# Fitting a Nanobody to a Small Regulatory Protein

Let's begin with the surface the binder covers. Our target is a regulatory protein, or possibly one domain of it, and the site is a patch of hydrophobic side chains on its helices, bordered by charged residues, a loop and the end of the chain.

Here is the target: MNTKKLKAAIIEQGYSIGQFAEIIDMDRSKFYRRLSRDGDTFTIAEVLSIKDKLNLTPKDVVDIFLP

And here is the starting nanobody: EVQLVESGGGLVQTGGSLRLSCTASGSISGFLGMGWYRQVPGTQYELVAGIVGGIFISYEDSVKGRFTISRDNAKNTLYLQMNSLKPEDTGMYYCAGTLRFGRPPSWGQGTQVTVSS

A model of the two together, with the target as the first chain:
């Protein structure tokens, strides 16, 4: 996945990375760990939450999560 | 591991149609993301169509309105319906899927699509 593009989308919405973890109801340490592992352990449920809270298009989701 | 096998490529005239199939050796529903990629020799691979979570779909701009990606979990098959084909669609088409985000995808061997003018 493209973690740089995900982080950029979070910052563009005016969140810190840690703030966004709370917005998607995820532990901050867990979210940082997800990102540090290049998204290896992200679930589809977590992807849905990210999409909803960042107001991502289907194209944005594919561009971020599909290599 | 899970293997992907493409089929349905061939030679077709401009304006024609082809349907590519990608069959998985295991359950296709286990893939978090899947897509069709293409390459003209000497160029980079480009994502033609992608699907994430079985529901989030994106197309490369030059194929929008002409190509349709779909997934049939019961048949363990990913499809690419290609309509109104153009010579610039010529290339090797690859099915790819990832079981985990951030991992390298599994790739098929590719199927050749050649569109004559």
């Amino acid at each position: 996945m493209n973690t740089k593009k995900l982080k950029a989308a979070i910052i563009e919405q005016g969140y810190s990375i840690g703030q966004f973890a709370e917005i998607i109801d995820m532990d901050r340490s867990k979210f940082y760990r997800r990102l540090s592992r290049d998204g290896d352990t992200f679930t589809i449920a977590e992807v849905l939450s990210i999409k909803d809270k960042l107001n991502l298009t289907p194209k944005d989701v594919v561009d971020i999560f599909l290599p | 591991e899970v293997q992907l096998v493409e089929s349905g490529g061939g030679l077709v005239q401009t304006g024609g149609s082809l349907r590519l199939s990608c069959t998985a050796s295991g359950s296709i529903s286990g893939f978090l993301g899947m897509g069709w990629y293409r390459q003209v020799p000497g160029t980079q691979y480009e994502l033609v169509a992608g699907i994430v979570g079985g529901i989030f779909i994106s197309y490369e701009d030059s194929v929008k309105g002409r190509f349709t990606i779909s997934r049939d979990n019961a048949k363990n098959t990913l499809y690419l319906q290609m309509n109104s084909l153009k010579p610039e669609d010529t290339g090797m088409y690859y099915c790819a899927g990832t079981l985990r985000f951030g991992r390298p995808p599994s790739w098929g061997q590719g199927t050749q699509v050649t569109v004559s003018s």

Numbering runs sequentially along each chain, with no antibody scheme. The structures and binding effects we will discuss may be plausible, but all are computed and none is measured.

At the outset, the nanobody's CDR2 lays Val52 and Phe56 against the helices, and its CDR1 residue Leu32 meets target Ile44. In CDR3, Phe101 nestles among hydrophobic residues, while Arg100 and Arg103 form salt bridges with target Asp40. Each round changes the running best and is compared with it.

## Round 1: Gly53Ala

We start with Gly53Ala in CDR2, and predicted affinity rises. Glycine only grazes target Ile44, whereas alanine rests against it. The added methyl group probably fills a little space beside that hydrophobic side chain. We carry Ala53 forward.

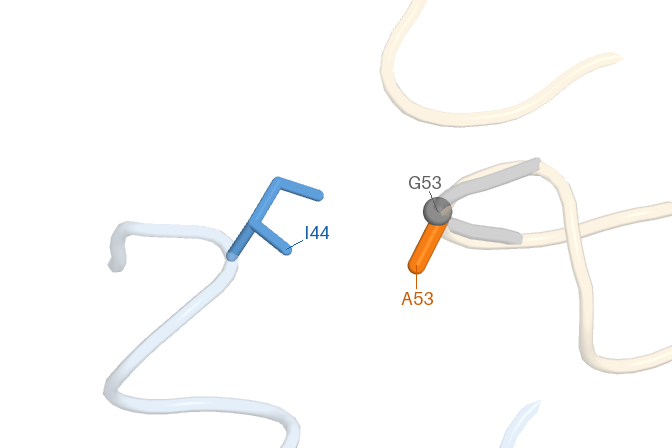
Gly53Ala beside target Ile44, with the old side chain in gray, the new one in orange and the target in blue. Here and below, any dashes link polar atoms that lie close in one sampled model; the description keeps to bonds found in a majority of the models.

## Round 2: Ile55Ala

Nearby, Ile55Ala brings a large predicted loss. Isoleucine brushes target Leu48, and alanine makes no lasting contact. The salt bridges from binder Arg100 and Arg103 to target Asp40 also disappear. So light a touch hardly explains the result, and the effect may be indirect. Ile55 stays.

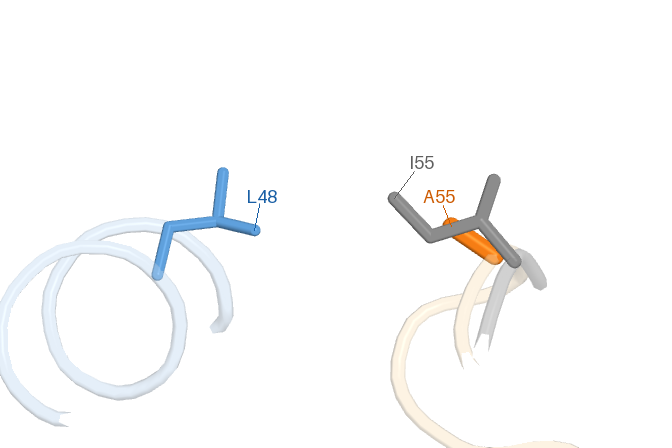
Ile55Ala, shown with target Leu48.

## Round 3: Gly30Arg, Thr98Pro and Arg100Ile

Now Gly30Arg, Thr98Pro and Arg100Ile arrive together, and the modelled interaction gets stronger. Position 100 trades its salt bridge and hydrogen bond with target Asp40 for hydrophobic contact with target Ile44. Pro98 lightly meets target Phe65, Leu66 and Pro67, where threonine had no steady contact. Position 30 stays off the interface.

Notice the handover: binder Phe101 lets go of target Phe42, Val47 and Phe65, while binder Leu32 picks up target Thr41, Val47 and Phe65. This repacking may explain the gain, though we cannot credit any single change. All three enter the running best.

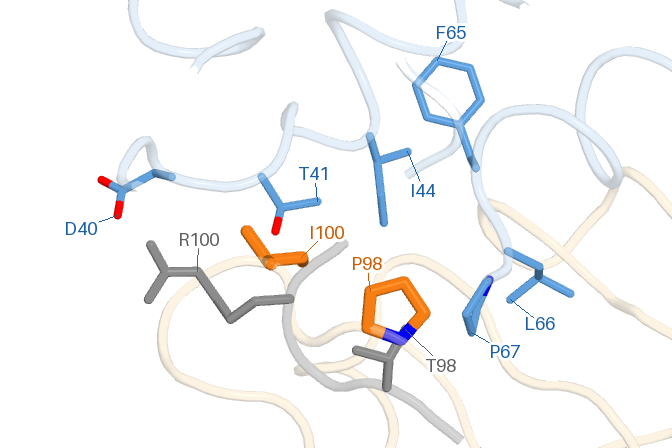
Arg100Ile and Thr98Pro among target Asp40, Thr41, Ile44, Phe65, Leu66 and Pro67.

## Round 4: Phe101Gly

Phe101Gly gives a predicted gain, and we keep it. By now the ring only skims target Asp40, and the glycine replacing it skims target Thr41. Presumably a bulky ring that has lost its hydrophobic partners is a burden, and the loop settles more easily without it.

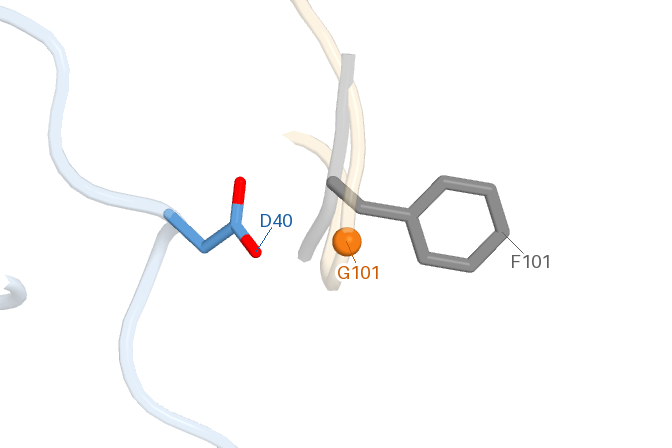
Phe101Gly next to target Asp40.

## Round 5: Gly50Ser, Phe56Leu and Ser58Lys

With Gly50Ser, Phe56Leu and Ser58Lys, predicted affinity falls sharply. In the running best, Gly50 lies near target Val62 and Leu66, Phe56 spans target Leu48, Lys51, Pro58 and Val61, and Ser58 meets target Val62. The variant cannot be placed reliably, so this round alone cannot tell us which change is responsible. We keep none.

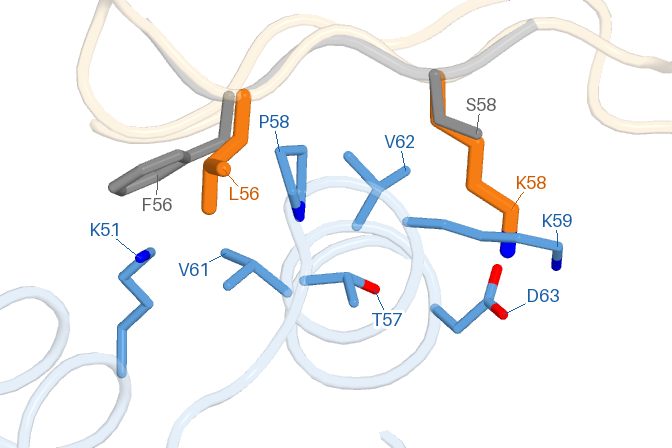
Phe56Leu and Ser58Lys laid onto the earlier design's pose, near target Lys51, Pro58, Lys59, Val61 and Val62.

## Round 6: Ile55Glu

Ile55Glu leaves predicted affinity about level. Glutamate brushes target Leu48 just as isoleucine does. Set beside the alanine result, this suggests that side-chain size matters more here than hydrophobicity. The running best keeps isoleucine.

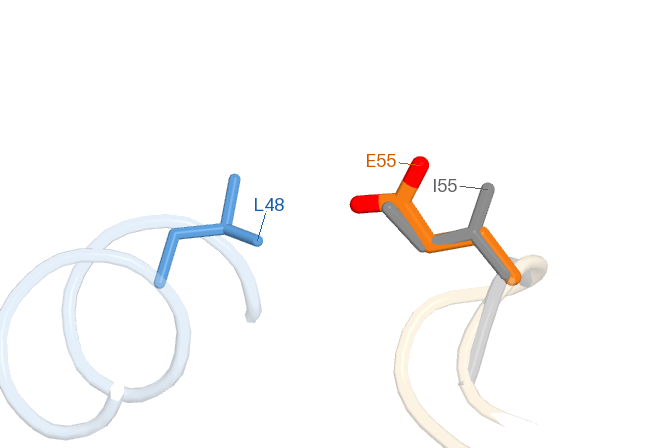
Ile55Glu alongside target Leu48.

## Round 7: Gly33Met

In CDR1, Gly33Met makes the modelled interaction much weaker. Glycine sits just within reach of target Leu66, and with methionine no dependable arrangement of the complex emerges. There is probably no room for a long side chain, even a hydrophobic one. Gly33 remains.

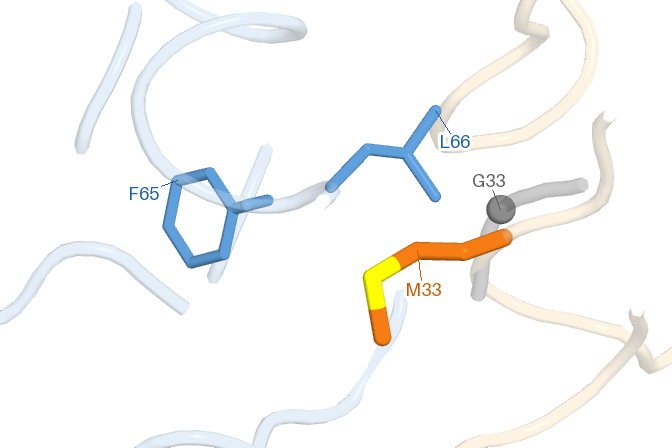
Gly33Met with target Phe65 and Leu66.

## Round 8: Leu99Phe

Over in CDR3, Leu99Phe produces a large predicted loss. Leucine has a backbone hydrogen bond to target Thr41; phenylalanine instead leans on target Leu66 and Pro67. Meanwhile binder Ile100 leaves target Thr43 and Ile44 for Thr41. The ring seems to find new partners at the cost of pulling the loop out of position, so we set it aside.

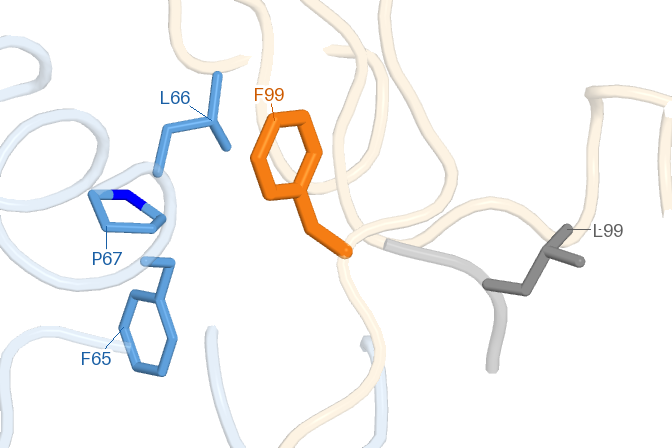
Leu99Phe near target Phe65, Leu66 and Pro67, with the old binder laid onto the new pose.

## Round 9: Leu99Lys and Gly101Ala

Pair Leu99Lys with Gly101Ala, and predicted affinity falls steeply. The backbone hydrogen bond from position 99 to target Thr41 gives way to glancing contacts with target Met1 and Asp40. Position 101 shifts its light touch from target Thr41 to Asp40. Either change could be unsettling the loop, and neither is kept.

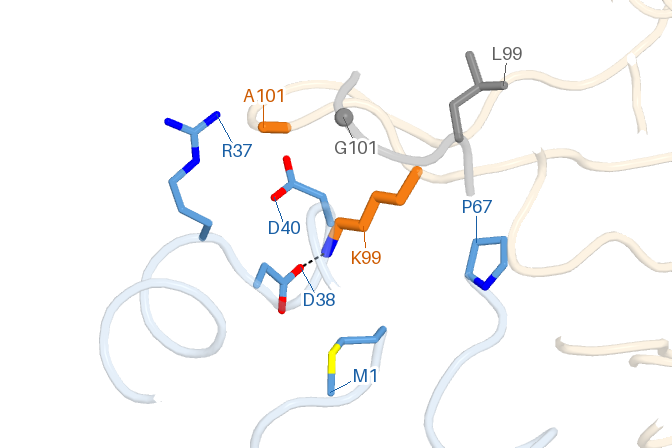
Leu99Lys and Gly101Ala with target Met1, Arg37, Asp38, Asp40 and Pro67, the old binder overlaid on the new pose.

## Round 10: Gly50Ser

Here Gly50Ser comes alone, and the predicted loss is large. Glycine lies close to target Val62 and Leu66, while the serine variant has no trustworthy placement. Even a small polar side chain appears to be too much, which could by itself account for round 5. We stay with glycine.

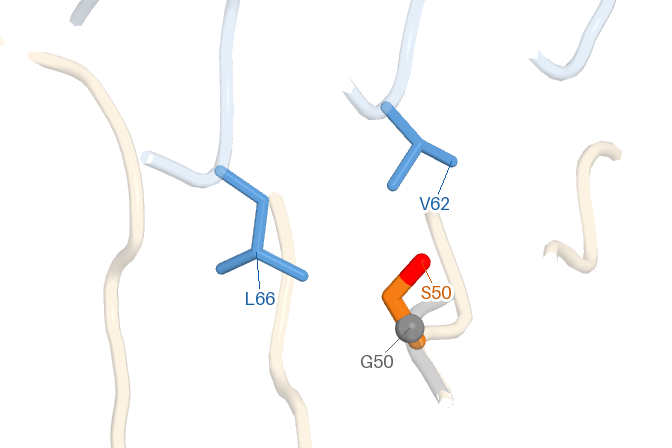
Gly50Ser laid onto the earlier design's pose, beside target Val62 and Leu66.

## Round 11: Ile55Leu and Ile100Leu

After Ile55Leu and Ile100Leu, the modelled interaction is essentially unchanged. Leu55 still grazes target Leu48, and Leu100 still covers target Thr43 and Ile44, although binder Leu47 loses contact with target Leu66. Both positions seem to tolerate different branching at the same size. The isoleucines stay.

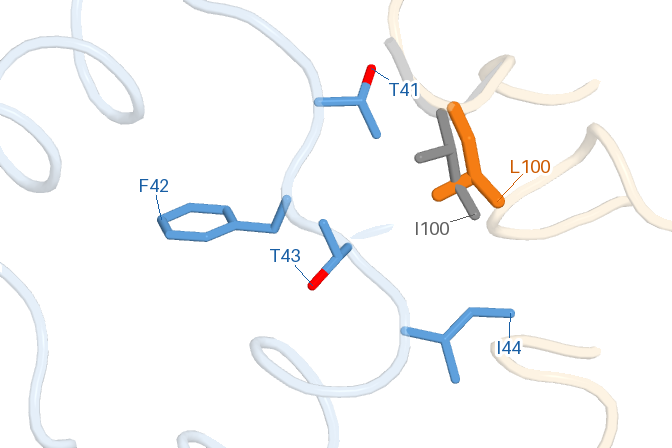
Ile100Leu against target Thr41, Phe42, Thr43 and Ile44.

## Round 12: Phe56Leu

Phe56Leu on its own makes little difference to predicted affinity. Leucine holds on to target Lys51, Pro58 and Val61 but gives up Leu48. Binder Ala53 switches from target Ile44 to Leu48, perhaps compensating. An aromatic ring therefore looks optional, though the running best retains it.

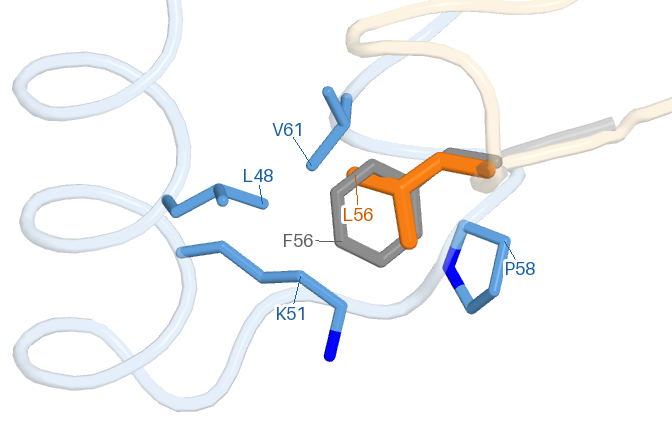
Phe56Leu among target Leu48, Lys51, Pro58 and Val61.

## Round 13: Ala96Gly and Ile100Thr

With Ala96Gly and Ile100Thr, the modelled interaction gets weaker. Position 96 keeps its faint contact with target Leu66. Thr100 retains target Ile44 but loses Thr43, and binder Ala53 also slips off Ile44. A smaller, more polar residue may cover this patch less well, or the glycine may loosen the loop. Both changes are dropped.

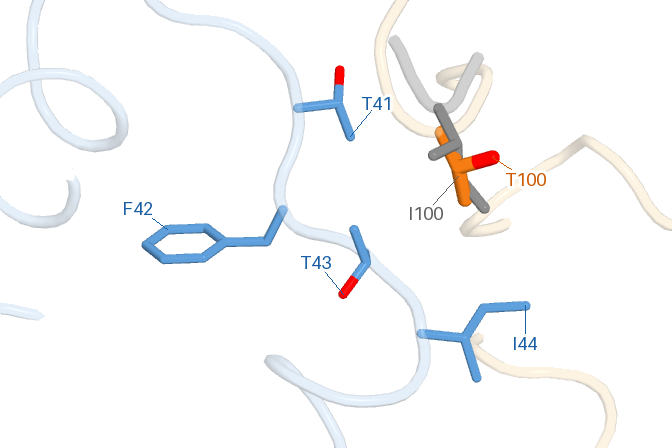
Ile100Thr facing target Thr41, Phe42, Thr43 and Ile44.

## Round 14: Gly50Glu

Gly50Glu sends predicted affinity far down. As with serine, the complex has no reliable pose. Glutamate would bring both bulk and charge to where glycine approaches target Val62 and Leu66, and the two substitutions together suggest a lack of space. Gly50 stays.

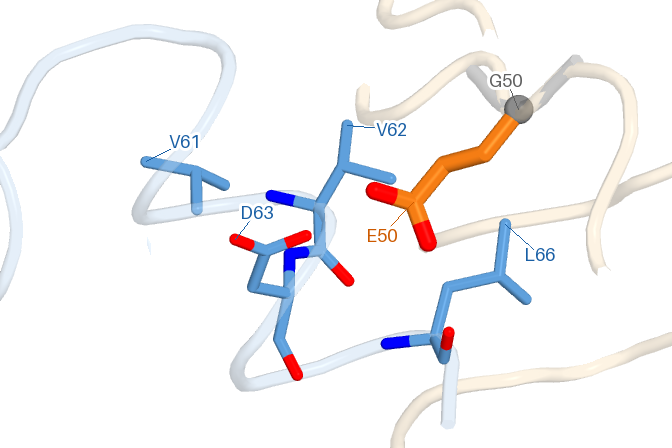
Gly50Glu laid onto the earlier design's pose, with target Val61, Val62, Asp63 and Leu66.

## Round 15: Leu99Arg and Pro104Ser

Leu99Arg and Pro104Ser yield a predicted gain, and both join the running best. Arg99 preserves the backbone hydrogen bond to target Thr41, which the phenylalanine and lysine variants lack. Position 104 has no steady target contact before or after. The contacts do not explain the improvement, and we cannot separate the two changes.

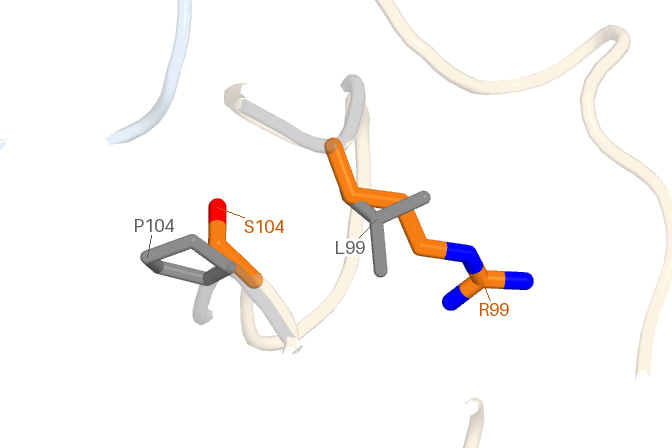
Leu99Arg and Pro104Ser, with no target residue close enough to be drawn.

## Round 16: Leu32Thr and Gly35Ile

From Leu32Thr and Gly35Ile we get a large predicted loss. Thr32 keeps target Thr41 and Val47 and adds Phe42, hydrogen bonding to its backbone, but surrenders Ile44 and Phe65. Ile35 presses on target Leu66 and Pro67, where glycine only approached Leu66.

CDR3 gains some contacts, yet binder Tyr37 loses its hydrogen bond and packing with target Pro67, and binder Val52 loses target Val62. The new contacts apparently cannot replace the old ones. We keep neither change.

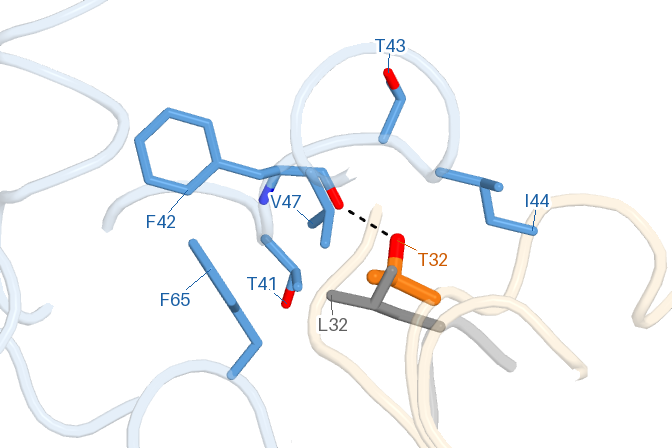
Leu32Thr amid target Thr41, Phe42, Ile44, Val47 and Phe65.

## Round 17: Val52Tyr, Ser58Asn and Pro98Ser

Under Val52Tyr, Ser58Asn and Pro98Ser, the modelled interaction gets far weaker. Tyr52 keeps target Val62 and Leu66 but loses Val61 and Phe65. Asn58 leaves target Lys59 and Val62, and Ser98 retains only proline's light touch on target Leu66.

The whole pose shifts: binder Leu32 exchanges target Thr41, Val47 and Phe65 for Leu66, and binder Ile55 settles onto target Leu48 and Pro58. Tyrosine's bulk is a plausible cause, but it is never tested alone. The running best stands.

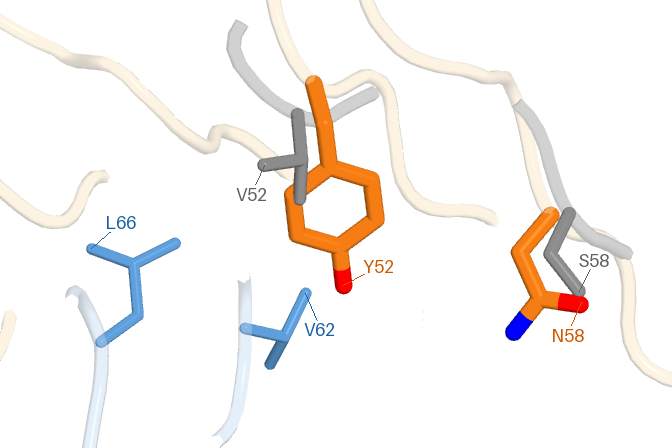
Val52Tyr and Ser58Asn near target Val62 and Leu66, with the old binder laid onto the new pose.

## What this target wants from a binder

The overall best is the design from round 15, carrying Gly30Arg, Gly53Ala, Thr98Pro, Leu99Arg, Arg100Ile, Phe101Gly and Pro104Ser. It shows a large predicted gain over the start, and its interface is modelled with confidence.

Here is its sequence: EVQLVESGGGLVQTGGSLRLSCTASGSISRFLGMGWYRQVPGTQYELVAGIVAGIFISYEDSVKGRFTISRDNAKNTLYLQMNSLKPEDTGMYYCAGPRIGGRSPSWGQGTQVTVSS

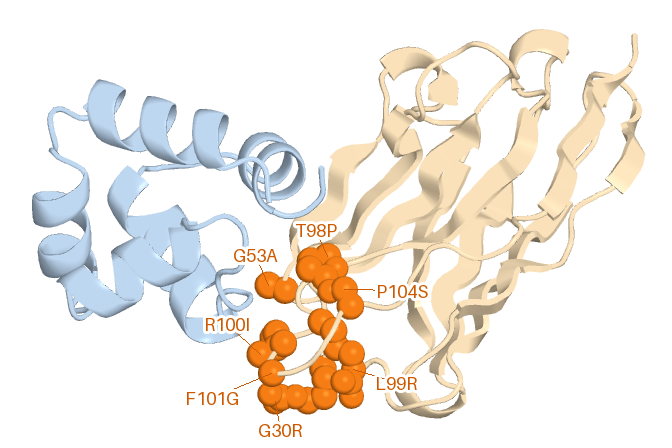
The final complex, with the target in pale blue, the binder in pale orange and the side chains that differ from the start as orange spheres.

So what should you take away? The predictions favor closely fitted hydrophobic coverage. Binder Leu32, Ala53 and Ile100 gather around target Ile44, with Leu32 also reaching target Val47 and Phe65. A compact Val52 meets target Val61, Val62, Phe65 and Leu66, flanked by Phe56 and a small Ser58. Leucine appears to serve about as well at binder positions 56 and 100, and position 55 accepts isoleucine, leucine or glutamate.

Around that core, the predictions favor keeping the hydrogen bonds from framework Tyr37 to the backbone of target Leu66 and Pro67, and the backbone hydrogen bond between binder position 99 and target Thr41. Once CDR3 has repacked, they prefer glycine to phenylalanine at 101.

On the binder, they argue against alanine at 55, phenylalanine at 99, and combinations that strip hydrophobic contacts from positions 32, 52 or 100. And they favor leaving Gly33 and Gly50 alone: both lie close to target Leu66, and every side chain tried at either brings a large predicted loss.